The binder covered a largely hydrophobic surface on GlcG, a protein from Bacillales, where several beta strands lie beside a helix. The 70-residue starting design laid its first helix across this surface and paired a strand with the edge of the target's sheet. All structures and changes in binding described here were computed, not measured.

Target sequence: MIGQAIEKAVELNIKVSVAVVDDGGNLFGFMRMDGAKVIPSNIAQNKAYTAVGFGISTADWYDRIKDKPALLHGMVHTDRMTIFGGGQPIYDGEDLIGGIGVSGGSQEQDDLCALSALSVF

Starting binder: SARREGSLSLEAFIRIMERLIEANGIPGGVDFEIVSEDYSPEEIREAQERARRRFREIRERIRRRREAAQ

In silico complex, binder last:
């Protein structure tokens, strides 16, 4: 059963772009699958930037501010701010050391990819 | 090699990418680059060579597993 669960995760036939930023939001590195679209690459960088900027996942942002219309409106019009899944902060213990962003699949798939990369921390 | 306090290291980046490739089964070619200004070009080159070798090994393992399942 464990092997079958892993095989289903591996079978996410999507082409993603990945960006990693340092604790200042500066691009550290990136990875792009052959055939990944340009727009997902920019989105991946913005997700990483948003996540490190606030220290929380981009998926969690919407739930935190959806009942605060002035804040929600201001966030979605702020340059580089991304409040949908695929961005995760990178912590080493309690230290925020960077952010990762994934784009190219659904918001849920992107977020699962980002989380899977952080399982070693 | 000196680590940078409170910042992402070259090895941490490589491990993050390895996990992403392994967990999601990225079997095709990938284009990656380390662009951090916190490290010398030589340090980046060595890290990228190390990463290419480690990523190739993971992708080869994934390919063999898929062939065995067919």
């Amino acid at each position: 059963m464990i092997g079958q669960a892993i095989e289903k995760a591996v079978e996410l036939n999507i082409k993603v772009s990945v960006a990693v930023v340092d604790d200042g939001g500066n691009l550290f590195g990136f990875m792009r699958m052959d055939g990944a679209k340009v727009i997902p690459s920019n989105i991946a960088q913005n997700k990483a930037y948003t996540a490190v900027g606030f220290g929380i996942s981009t998926a969690d942002w919407y739930d935190r501010i959806k009942d605060k219309p002035a804040l929600l409106h201001g966030m979605v019009h702020t340059d580089r701010m991304t409040i949908f899944g695929g961005g995760q902060p990178i912590y080493d213990g309690e230290d925020l050391i960077g952010g990762i962003g994934v784009s190219g699949g659904s918001q849920e798939q992107d977020d699962l990819c980002a989380l899977s990369a952080l399982s070693v921390f | 090699s000196a680590r940078r306090e409170g910042s992402l290291s070259l090895e941490a980046f490589i491990r993050i990418m390895e996990r992403l490739i392994e967990a999601n089964g990225i079997p095709g070619g990938v284009d990656f680059e380390i662009v951090s200004e916190d490290y010398s070009p030589e340090e980046i080159r060595e890290a990228q060579e190390r990463a290419r070798r480690r990523f190739r090994e993971i992708r080869e393992r994934i390919r063999r597993r898929r062939e065995a399942a067919q």

Round 1 tried Tyr39→Met in a binder loop, and the variant seemed, by prediction, to bind far less strongly than the running best. Tyrosine had rested against the target's Phe28, whereas with methionine the complex could not be modelled reliably. A flexible chain may be a poor substitute for a ring there.

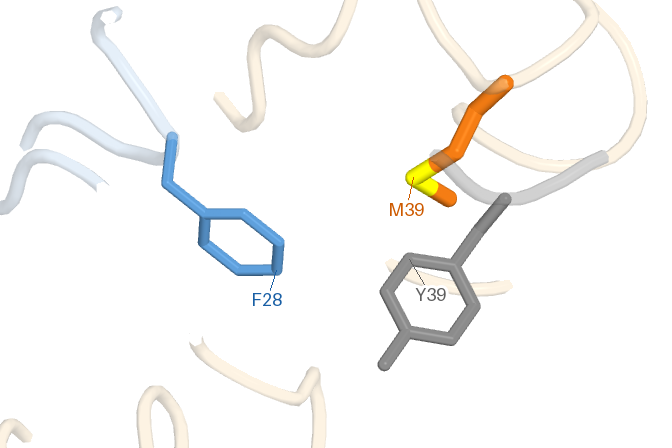
Tyr39→Met beside the target's Phe28, with the old side chain gray, the new one orange and target residues blue. These views use one predicted model apiece and draw its polar contacts as dashes; the text goes by what most predictions agree on, which may be fewer bonds.

In round 2, Asn24→His, in the binder's first helix, weakened predicted binding. Asparagine had hydrogen-bonded to the target's Ser116, while histidine leaned on Ile14, Met33 and Cys113. The added packing apparently did not repay the lost bond.

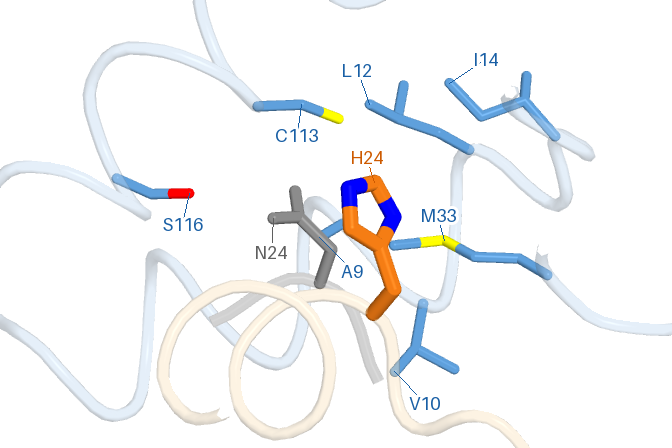
Asn24→His with the target's Ile14, Met33, Cys113 and Ser116.

With Glu33→Leu in its strand in round 3, the binder was expected to hold the target more loosely. Both residues made a backbone hydrogen bond with the target's Phe30 and packed against it, so the contacts do not explain the decline.

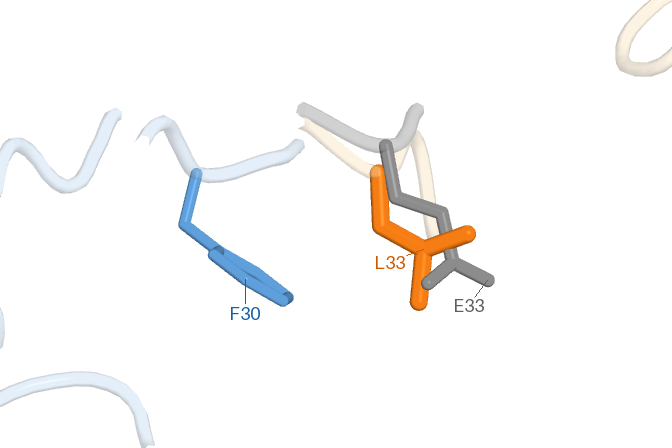
Glu33→Leu next to the target's Phe30.

Round 4's Asp31→Asn variant, on the same strand, appeared to bind less strongly in the model. The backbone bond to the target's Arg32 survived, but a salt bridge to that arginine gave way to a hydrogen bond with Asp34. Losing the negative charge was the likely cost.

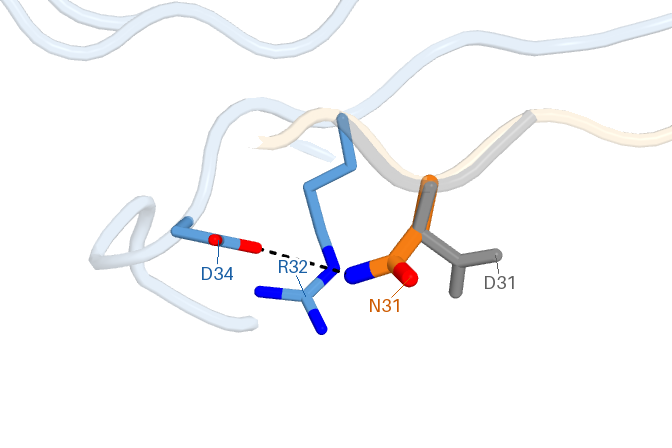
Asp31→Asn with the target's Arg32 and Asp34.

The predicted effect of Ile16→Leu in round 5 was to strengthen binding, and the variant became the running best. From the binder's first helix, isoleucine had touched the target's Ile90, Leu118 and Phe121; leucine settled on Ala117 instead. These contacts offer no clear explanation, though leucine, unbranched next to the backbone, generally suits a helix better.

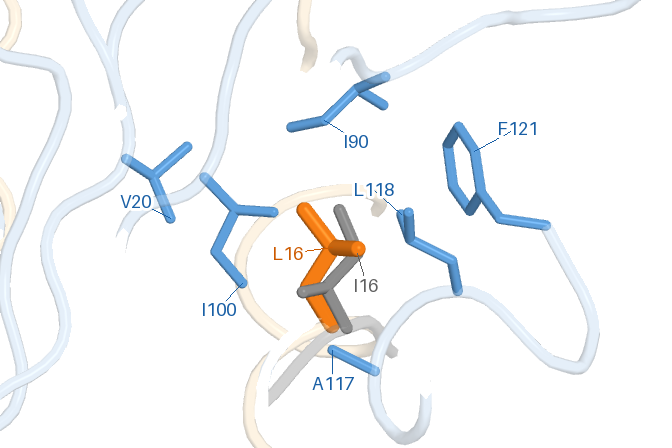
Ile16→Leu among the target's Ile90, Ala117, Leu118 and Phe121.

Once Leu8→Trp was introduced in round 6, the modelled grip became much looser. Leucine, in the loop before the binder's first helix, had nestled against the target's Phe28 and Ile97. Tryptophan left no trustworthy placement of the binder, perhaps because its double ring was too bulky.

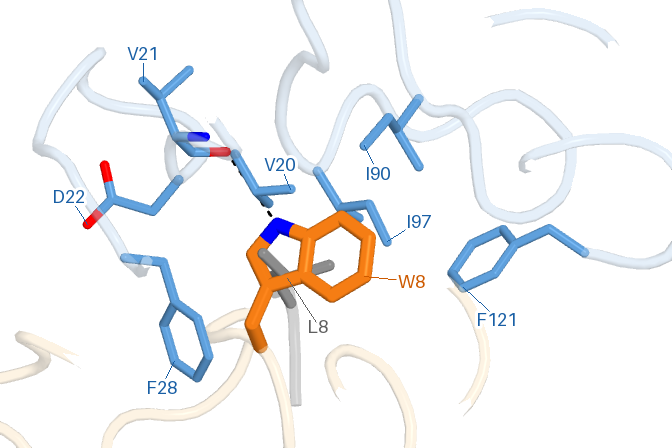
Leu8→Trp near the target's Phe28, Ile90 and Ile97.

Round 7 brought Met17→Phe, which was predicted to bind far less strongly than the running best. Methionine, in the binder's first helix, had lain on the target's Val18 and Met31; phenylalanine kept both and added Val20 and Phe30. A rigid ring may have crowded a space that a pliable chain fitted comfortably.

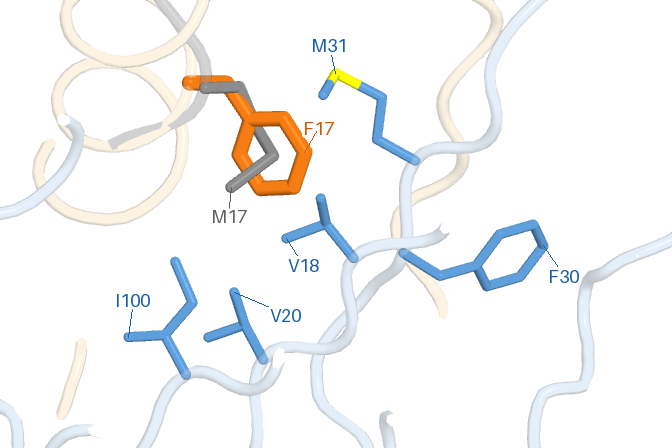
Met17→Phe with the target's Val18, Val20, Phe30 and Met31.

In round 8, Ser7→Gly left computed binding about as it was, and serine stayed. Either residue in this binder loop only grazed the target's Ile97, so the hydroxyl probably contributed little.

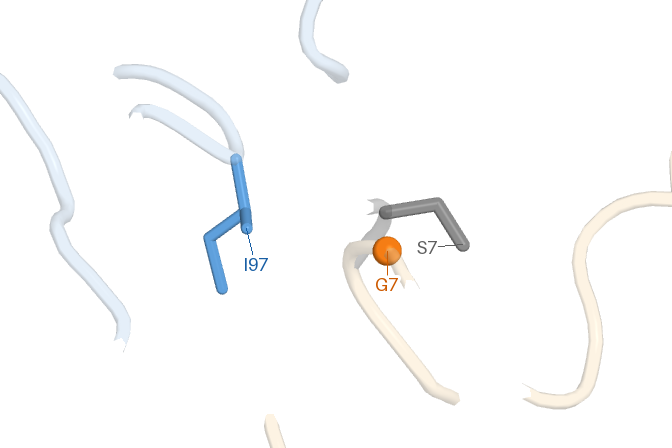
Ser7→Gly near the target's Ile97.

With Phe13→Glu in round 9, the binder was expected to hold on far more loosely. Its first helix had set this ring on the target's Val20, Phe28 and Gly29, and the glutamate variant yielded no dependable complex. Burying a charge on such a nonpolar patch would presumably be costly.

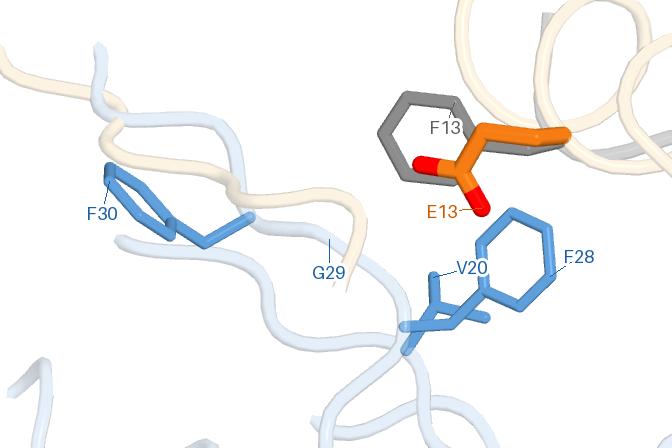
Phe13→Glu, overlaid on the earlier design's pose, with the target's Val20, Phe28 and Gly29.

The Gly6→Phe variant of round 10 seemed weaker than the running best in the prediction. Glycine, in the binder's opening loop, had brushed the target's Asp23, Leu96 and Ile97. Phenylalanine lay against the target's Asp95, a charged and probably unrewarding partner for a greasy ring.

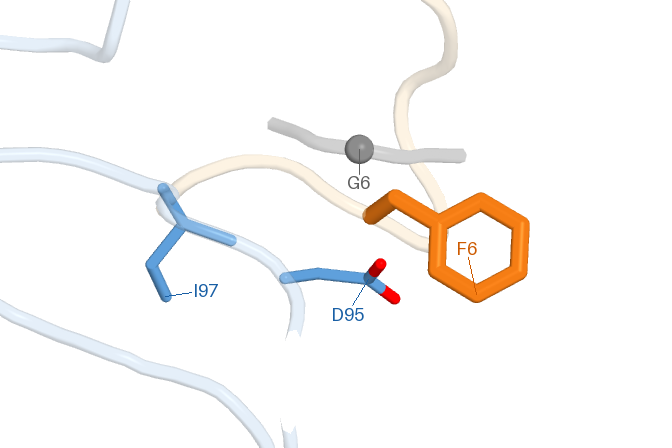
Gly6→Phe with the target's Asp95 and Ile97.

What Gly25→Arg did in round 11 was weaken predicted binding. Glycine, just past the binder's first helix, had scarcely reached the target's Val10. Arginine packed against the target's Ala9, but the binder's Arg19 lost touch with the target's Val120. The turn may need glycine's backbone freedom.

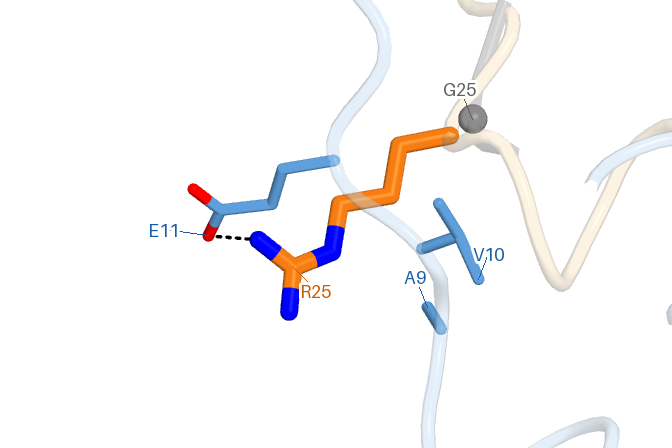
Gly25→Arg beside the target's Ala9, Val10 and Glu11.

After Asp38→Glu in round 12, the binder was modelled as binding about as before, and aspartate was kept. Both versions of this binder loop put a negative charge near the target's Asp22, so any repulsion presumably persisted.

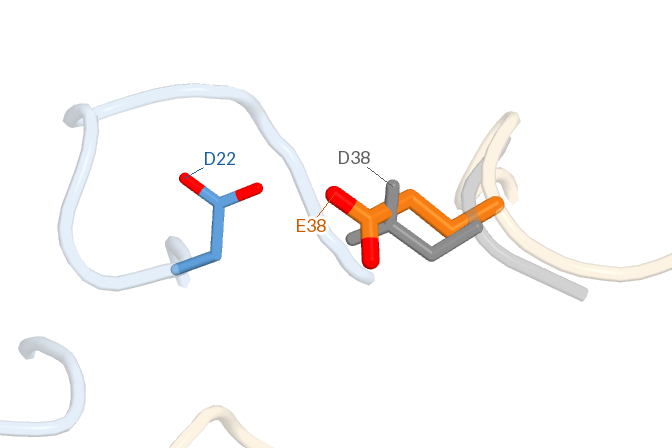
Asp38→Glu near the target's Asp22.

Round 13 tested Phe32→Asp, and predicted binding fell far below that of the running best. Phenylalanine had extended from the binder's strand onto the target's Met31; with aspartate, no credible binding arrangement emerged. A short, charged side chain probably could not replace that hydrophobic cover.

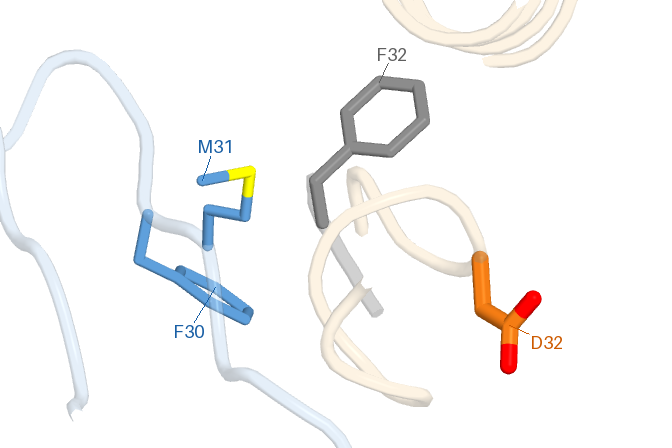
Phe32→Asp, overlaid on the earlier design's pose, with the target's Phe30 and Met31.

In round 14, Leu16→Met strengthened computed binding and gave a new running best. Methionine kept leucine's contact with the target's Ala117 and also reached Val20, Ile90 and Phe121, suggesting that a long, flexible chain fitted this hollow better than either branched one.

Other contacts shifted too. The binder's Arg15 met the target's Val120, and the binder's Ala23 and Asn24 formed backbone hydrogen bonds with the target's Leu12 and Asn13, respectively. Meanwhile, the binder's Arg19 and Ile26 came away from the target's Ala117 and Met33.

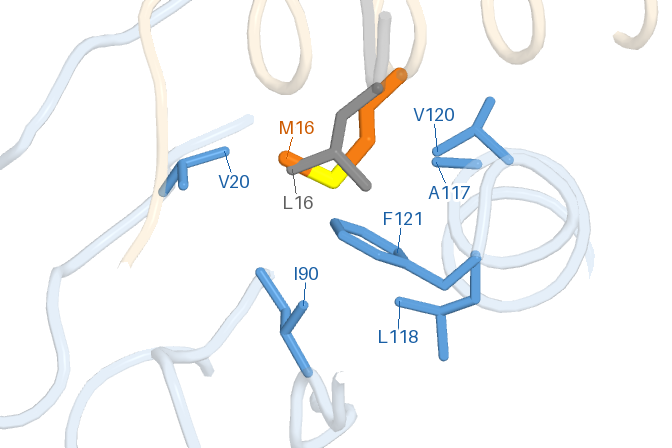
Leu16→Met among the target's Val20, Ile90, Ala117 and Phe121.

Once Arg66→Leu was placed in the binder's second helix in round 15, the predicted hold loosened. Arginine had made a salt bridge with the target's Glu11 and a hydrogen bond with Asn13, whereas leucine found no lasting partner. The binder's Ala23 and Asn24 also lost their bonds to the backbone of the target's Leu12–Ile14 loop, which arginine may have helped secure. Regained contacts, from the binder's Ile26 and Asp31 to the target's Met33 and Arg32, did not make up the difference.

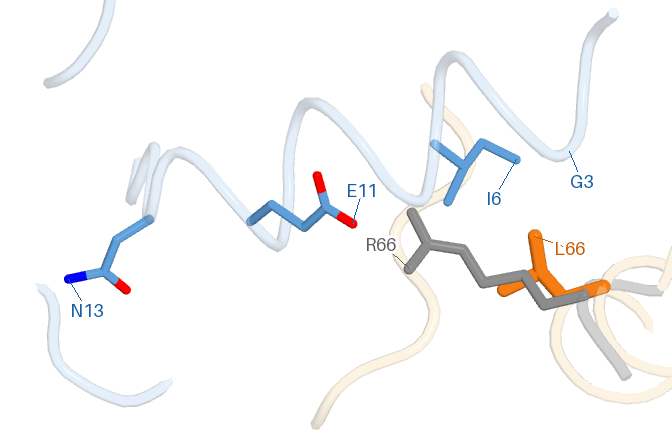
Arg66→Leu with the target's Glu11 and Asn13.

Round 16's Leu8→Ile variant appeared in the model to bind about as strongly as the running best, so leucine remained. In this binder loop, isoleucine kept the contacts with the target's Phe28 and Ile97 but gave up Val20 and Ile90. A similarly sized hydrophobic side chain seemed to suffice.

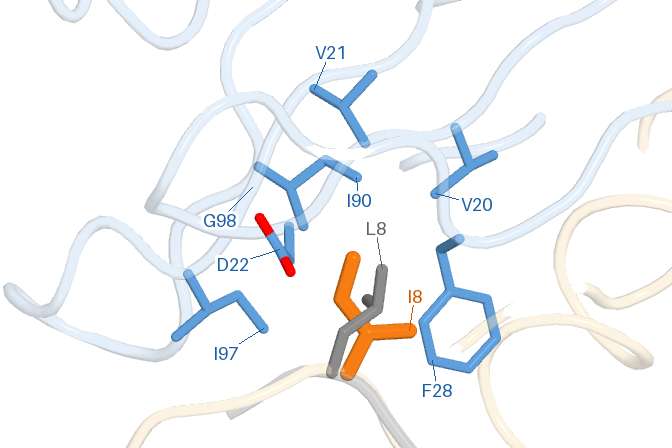
Leu8→Ile with the target's Val20, Phe28, Ile90 and Ile97.

The best design overall came from round 14. It differed from the start only by Ile16→Met, reached by way of leucine, yet had a confidently modelled interface and far stronger predicted binding.

Final binder: SARREGSLSLEAFIRMMERLIEANGIPGGVDFEIVSEDYSPEEIREAQERARRRFREIRERIRRRREAAQ

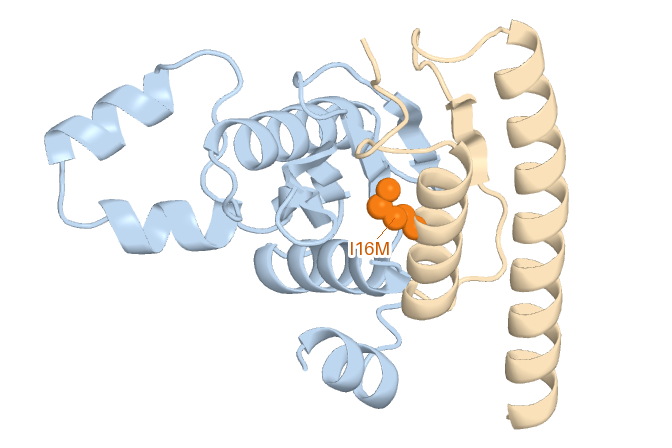
The final complex, with the target pale blue, the binder pale orange and the side chain that differs from the start as orange spheres.

On this target, the predictions favored hydrophobic side chains of well-matched shape. Methionine did best at binder position 16, between the target's Val20, Ile90, Ala117 and Phe121, and beat phenylalanine at 17, over Val18 and Met31. Binder position 8 accepted leucine or isoleucine, while the rings of the binder's Phe13, Phe32 and Tyr39 were worth keeping against the target's Phe28 and Met31.

Around that core, the predictions favored keeping the strand pairing and the polar partners: the binder's Arg66 for the target's Glu11 and Asn13, and the binder's Asn24 beside that same loop. The binder's Glu33 and Asp31 also outperformed their replacements, although Asp31's salt bridge was absent from the final model. The changes to avoid were acids in place of the binder's Phe13 or Phe32, bulky rings at 8 or 17, and large side chains in place of the glycines at 6 and 25, even when they added contacts.